User: The target is the Surface-adhesin protein E-like domain-containing protein from Aquaspirillaceae.

Target sequence: MRRLALLSLSLLATAPAFAAPDWVVYQRGSLTTLAVDHNSVRTEKNNLLRFEHEERYSQQQRDPQLKISFHTRRMLVIGDCLQRRYAFASIDLFDQAGKSVYHSLFPLQDFQWKFQPAPDGSMGAGMLDVVCKLAPAQP

Starting minibinder: MSREEIIKEAIRRIIFYREALDWDIANNLHAIAKASGKTEEEVLEEKLREFDEIVEEIIEEYLKKLQ

Co-folded model of the target and the binder:
Amino acid sequence: MRRLALLSLSLLATAPAFAAPDWVVYQRGSLTTLAVDHNSVRTEKNNLLRFEHEERYSQQQRDPQLKISFHTRRMLVIGDCLQRRYAFASIDLFDQAGKSVYHSLFPLQDFQWKFQPAPDGSMGAGMLDVVCKLAPAQP
Amino acid sequence: MSREEIIKEAIRRIIFYREALDWDIANNLHAIAKASGKTEEEVLEEKLREFDEIVEEIIEEYLKKLQ
Repeated sequence: MRRLALLSLSLLATAPAFAAPDWVVYQRGSLTTLAVDHNSVRTEKNNLLRFEHEERYSQQQRDPQLKISFHTRRMLVIGDCLQRRYAFASIDLFDQAGKSVYHSLFPLQDFQWKFQPAPDGSMGAGMLDVVCKLAPAQP
Repeated sequence: MSREEIIKEAIRRIIFYREALDWDIANNLHAIAKASGKTEEEVLEEKLREFDEIVEEIIEEYLKKLQ
């Protein structure tokens, strides 16, 4: 009996342990809901945080460049709590049923991150206010 | 990597950064303008120039790969 085969089966059986998101809504409107997944928050180098962010639309959206219809945009975000800035590292789009309809080719590497400021009153600031108060899900 | 794969990768990188720019404009333009003391028009022009610079960087990177 090979231990690798048992471990592979056990990993499949434990998939829910890391797949349970904890969406913290920080802005709620009639057309759009914005949330951060607390369970996705990880420390990154240089006092940065890595986390997932979601925009949920009440109506179908169409991306004109990709020509894709979607209801949810999920982004992998790099947050800088010290300098109050953020960068997007990947984007995924989902339809109303939650099926992936687009996935960016790969998460950007650190030298490719383009940080944007998050001044007071911006949605970027609201996102950082939430994530910067959250403890990373794992030490 | 084939020539076609290199071109497709460059295009998808440009589209990615355009999506990020569109998000930032849609959600933050007014707040950035207020915080910086600039008009929204000035902030937008700056962001479009930054995007153009990113596109030039991507083009230079992938042209080297095509040689």

The structures and binding outcomes here are all predictions, with no measurements behind them.

Does the binder mutation A20F increase binding, decrease it or leave it unchanged?

Reply: It decreases predicted binding. A20, on the binder's first helix, rests against target F88, and a phenyl ring probably lacks room there. The variant finds no reliable pose, so the starting design remains the reference.

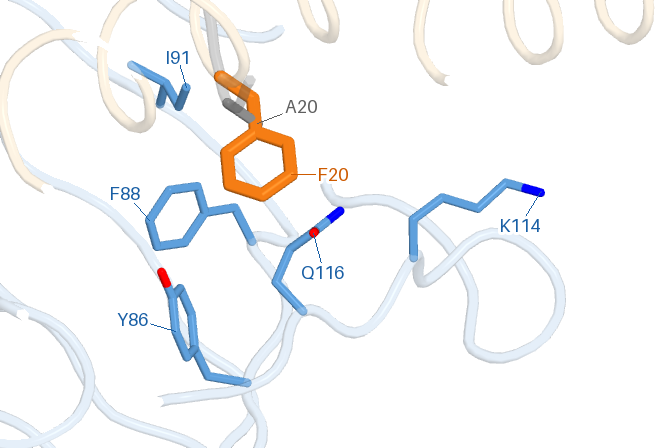
A20F near target Y86, F88 and I91, with the old side chain gray, the new one orange and target residues blue. The close-ups each come from a single predicted structure, whose polar contacts are dashed; the text counts only contacts that most of the models share.

User: Does F16L+Y17E+I32Q+D52F retain, exceed or fall short of the reference's binding?

Reply: It far exceeds it in the predictions and becomes the reference. L16 keeps target S90, I91 and L108 but gives up F88 and A89. E17 only grazes the target, losing the tyrosine's hydrogen bond to the Q112 backbone. Q32 still meets target P119 and adds a hydrogen bond to the P117 backbone. Position 52, on the second helix, makes no lasting contact either way. Binder R18 also gains a salt bridge to target D63. With four mutations together, none can take the credit alone.

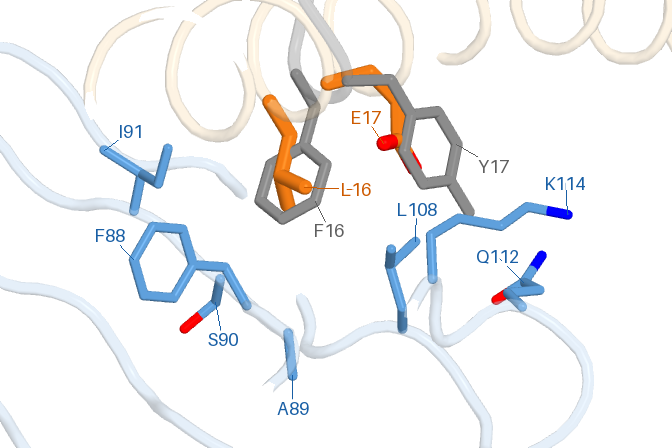
F16L and Y17E near target F88, S90, I91, L108 and Q112.

User: True or false: A10M weakens binding.

Reply: False; predicted binding barely shifts, and the reference stays. Neither side chain at this first-helix position steadily touches the target, which may explain the tolerance.

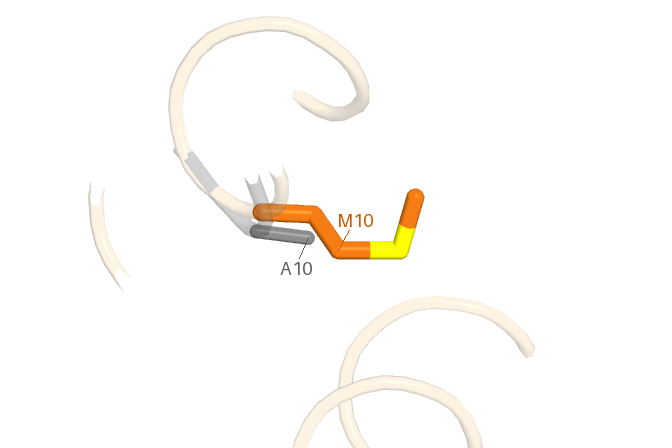
A10M, with no target residue close enough to draw.

User: Where does R18N belong: stronger binder, weaker binder or no change?

Reply: A much weaker binder, by prediction. R18 pairs with target D63 and hydrogen-bonds to Q65. Short, neutral asparagine probably cannot replace those links, and no convincing complex emerges.

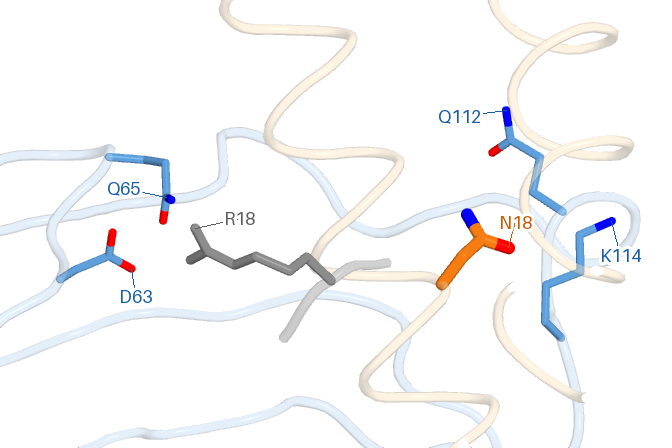
R18N overlaid on the reference pose, with target D63 and Q65.

User: Can you tell me whether R18A+A20Y+D24E+N28T makes a weaker binder?

Reply: Yes, it is predicted to be far weaker, with no dependable pose. It removes the charge facing target D63, puts bulk against F88, and alters binder D24 and N28, which both hydrogen-bond to target Y86. Any of these could contribute.

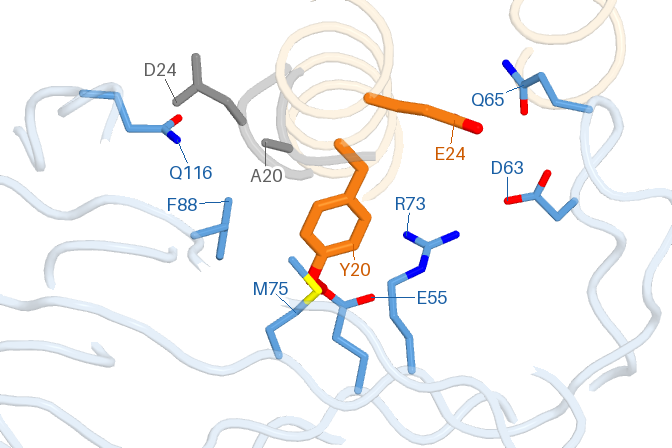
A20Y and D24E near target M75, F88 and Q116.

User: If E57D is made, is the result stronger or weaker?

Reply: Neither; computed binding is comparable, and the reference keeps E57. The shorter aspartate loses the salt bridge from the second helix to target K114, suggesting that this pairing contributes little.

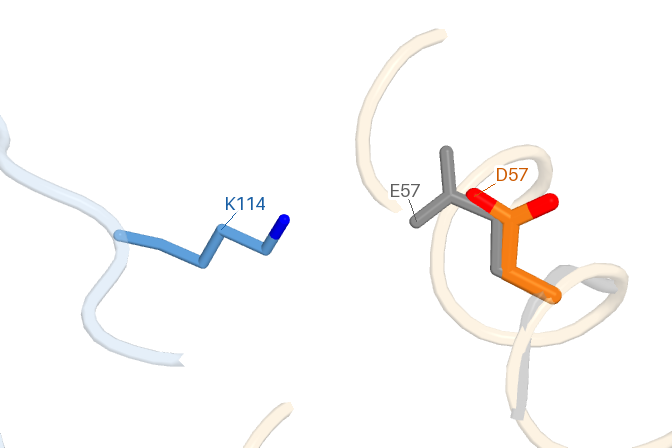
E57D beside target K114.

User: Classify binding after A31P as increased, decreased or unchanged.

Reply: Sharply decreased in the model. A31 lies against target S122, whereas the variant cannot be placed reliably. Proline lacks a backbone amide hydrogen and probably distorts the first helix.

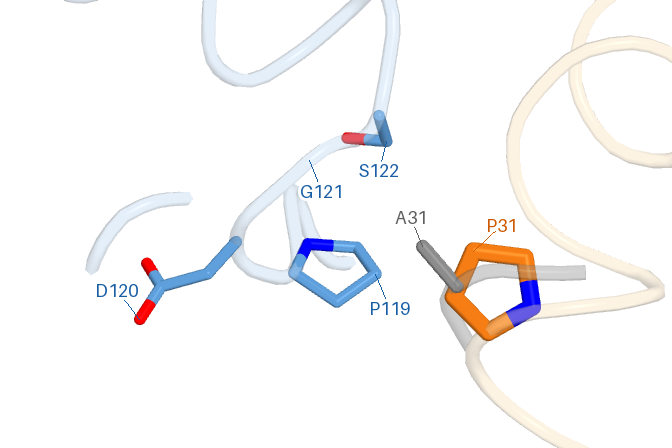
A31P beside target P119, D120, G121 and S122.

User: Does A20V match, exceed or fall short of the reference?

Reply: Its predicted binding falls far short, and its placement is uncertain. With both valine and phenylalanine disfavored, the space against target F88 seems to admit only a small side chain.

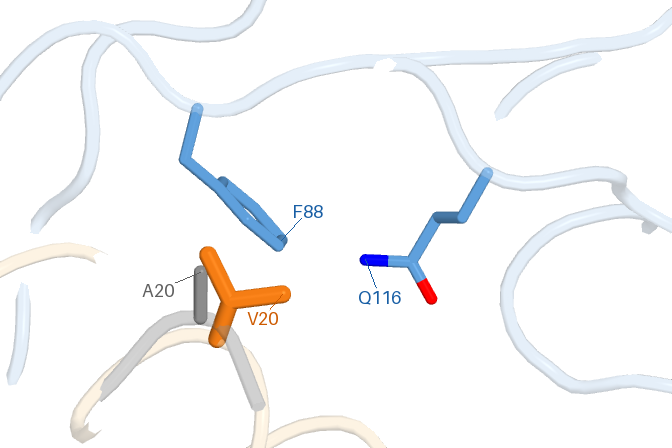
A20V near target F88 and Q116.

User: True or false: L16R makes a weaker binder.

Reply: True, it is expected to be much weaker. L16 sits on a largely nonpolar patch of target S90, I91 and L108. Burying a charge there is probably costly, and no credible pose results.

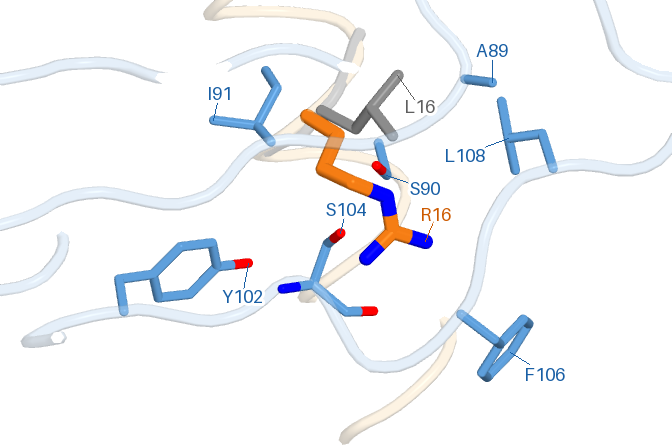
L16R overlaid on the reference pose, with target S90, I91 and L108.

User: Sort R13S+R18Q+W23H+N28Y into stronger, weaker or no change.

Reply: Far weaker, as modelled, with no settled complex. In the reference, W23 hydrogen-bonds to target E55 and nestles among H53, M75, Y86, F88, M123 and G124, a space histidine probably underfills. Binder R13, R18 and N28 also contact the target, so the blame cannot be assigned to one mutation.

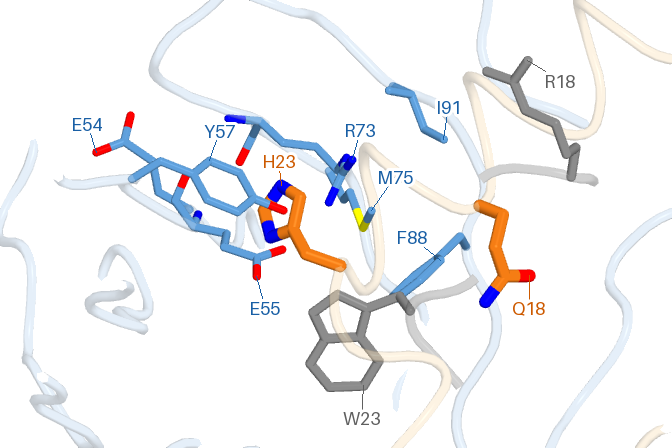
W23H and R18Q overlaid on the reference pose, with target E55, M75 and F88.

User: I wonder whether R13N weakens binding.

Reply: Yes, predicted binding drops steeply. R13 leans on target L108, probably through its long aliphatic stem. Asparagine has less reach and suits helices less well, which may be why the variant has no clear docking position.

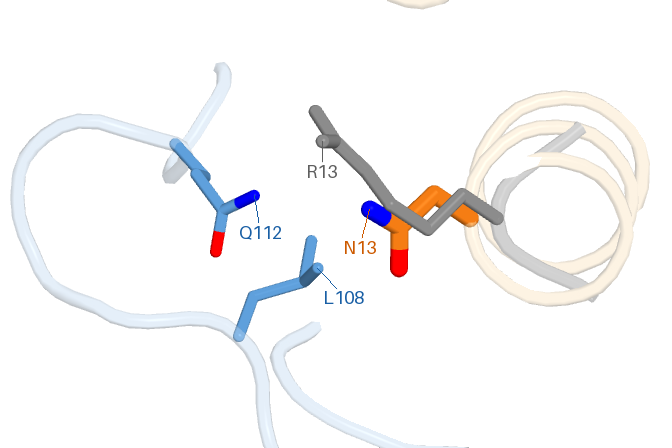
R13N near target L108 and Q112.

User: Would you call L16Q stronger or weaker?

Reply: Much weaker in the predictions, without a trustworthy pose. Even an uncharged polar group seems a poor replacement for leucine against target I91 and L108.

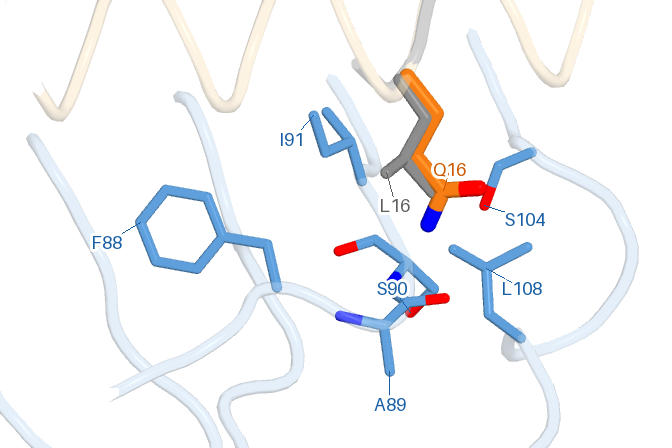
L16Q overlaid on the reference pose, with target S90, I91 and L108.

User: Is binding increased, decreased or unchanged with E17L?

Reply: Greatly decreased, as computed. Leucine packs against target L108, which glutamate only brushes. Elsewhere, three binder residues gain hydrogen bonds, while W23 loses target G124 and E57 loses its apparently dispensable bridge to target K114. These contacts do not explain so large a drop.

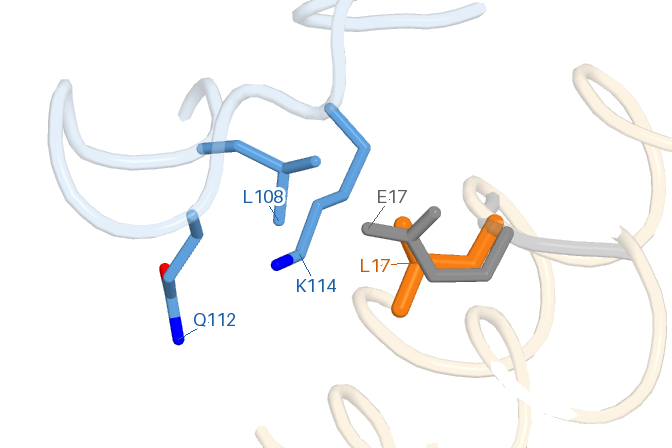
E17L near target L108, Q112 and K114.

User: Does N28L retain the reference's binding, exceed it or fall short?

Reply: It is predicted to fall far short. N28 touches target S122 and hydrogen-bonds to Y86 and the G124 backbone. Leucine's side chain can form neither bond, a likely reason no firm pose appears.

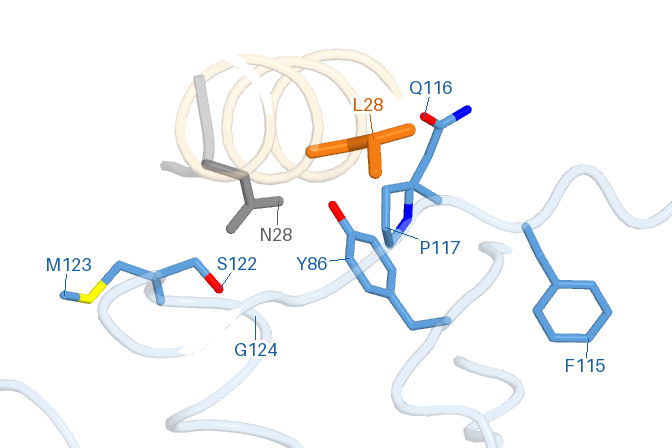
N28L overlaid on the reference pose, with target Y86, S122 and G124.

User: True or false: R18P weakens the binder.

Reply: True; modelled binding is far weaker and the complex is ill defined. Proline removes the side chain that engages target D63 and Q65, and may also kink the helix.

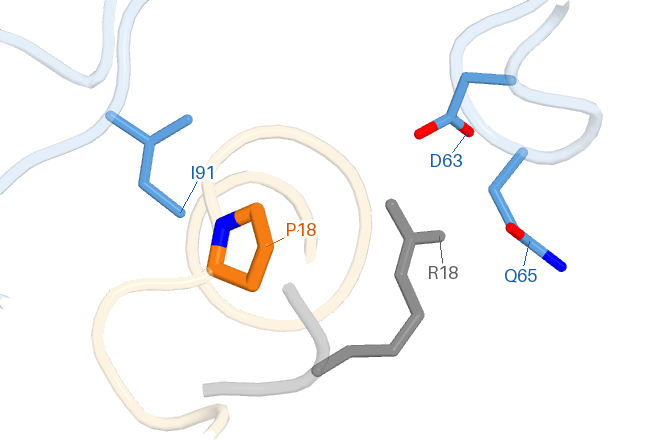
R18P overlaid on the reference pose, with target D63, Q65 and I91.

User: Which bin fits E19M: stronger, weaker or no change?

Reply: Stronger, by prediction, and it becomes the reference. E19, on the first helix, forms a salt bridge with target R73 but also sits near the negatively charged D63. Methionine keeps the contact with target I91 and adds Y102, which binder I15 no longer touches. Relief from repulsion and nonpolar packing plausibly outweigh the lost bridge.

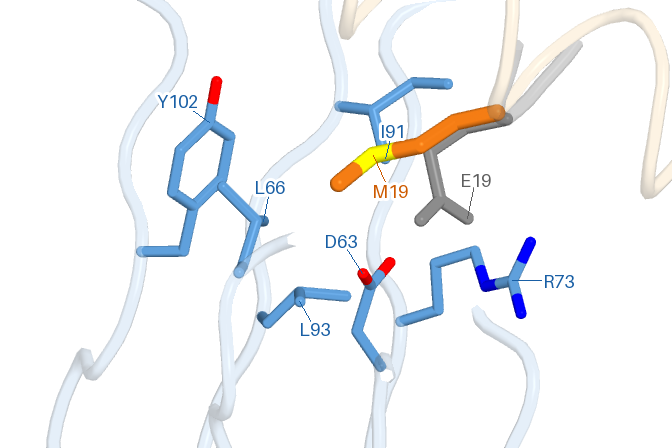
E19M near target D63, R73, I91 and Y102.

User: Can you say whether N28S makes this binder weaker?

Reply: Yes, far weaker in the model, with no reliable placement. Serine is polar but probably too short to link target Y86 and the G124 backbone. Together with N28L, this suggests that both reach and hydrogen bonding matter.

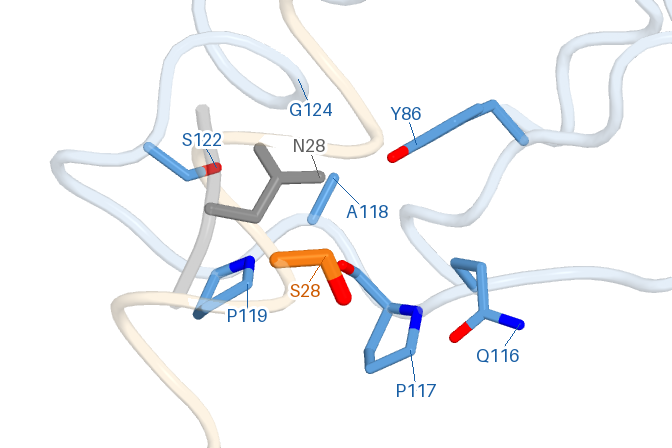
N28S overlaid on the reference pose, with target Y86, S122 and G124.

User: With L16I, would the binder be stronger or weaker?

Reply: Much weaker, according to the prediction. L16 touches target S90 and L108, while the variant docks unconvincingly. Isoleucine is similarly hydrophobic but branches closer to the backbone, so shape seems to matter too.

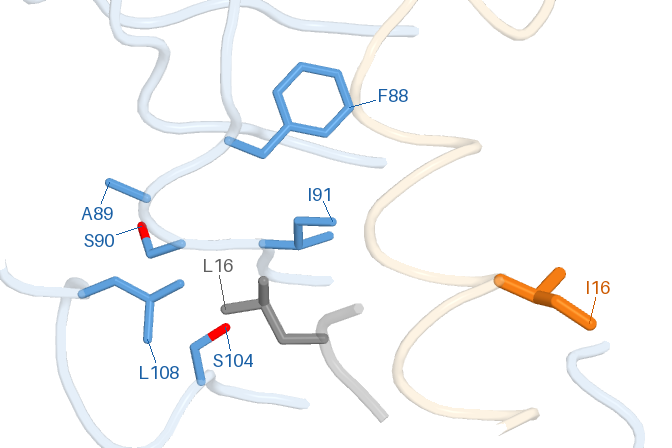
L16I overlaid on the reference pose, with target S90, I91 and L108.

User: Classify the effect of L16F on binding: increased, decreased or unchanged.

Reply: Predicted binding is increased, making this the reference. The restored phenylalanine keeps target S90 and L108 and adds F88, A89 and I91, so its ring appears to cover the patch more fully. This hints that the earlier four-mutation gain comes from changes other than F16L.

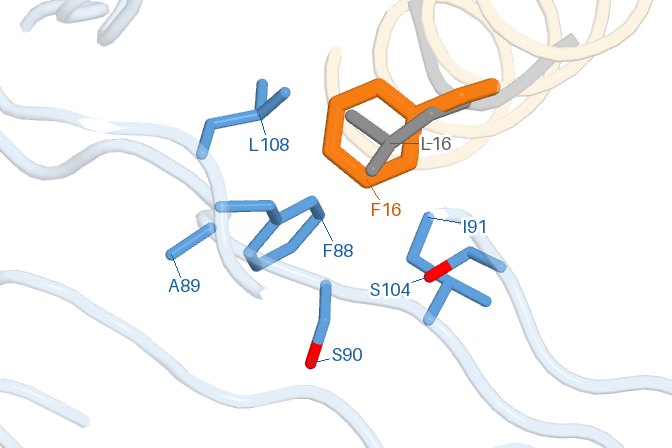
L16F near target F88, A89, S90, I91 and L108.

User: Which design is best overall?

Reply: The one carrying Y17E+E19M+I32Q+D52F relative to the start. It is predicted to bind far better than the starting design, with a confidently modelled interface.

Final sequence: MSREEIIKEAIRRIIFERMALDWDIANNLHAQAKASGKTEEEVLEEKLREFFEIVEEIIEEYLKKLQ

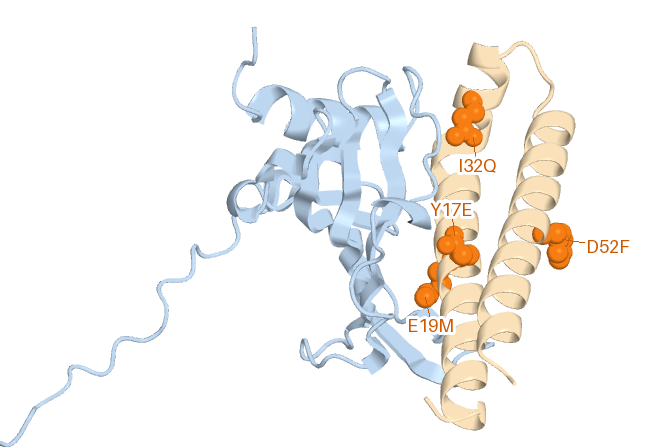
The final complex, with the target pale blue, the binder pale orange and side chains that differ from the start as orange spheres.

User: What does this target want from a binder?

Reply: The predictions favor a first helix that combines nonpolar packing with well-placed polar groups. Against the target's strands, that means aromatic F16, nonpolar M19 and small A20. W23 makes extensive contacts, though no variant changes it alone.

Around these, the favored binder residues are a long R13 against target L108, a positive R18 facing target D63, and N28, whose amide links target Y86 and G124. Binder D24 and Q32 add hydrogen bonds of untested individual value, and glutamate is preferred over leucine at 17 for unclear reasons.

The predictions disfavor larger residues at binder position 20, polar or beta-branched ones at 16, shorter ones at 13 and 18, replacing N28, and proline in the first helix. Positions 10 and 57 tolerate the mutations tried.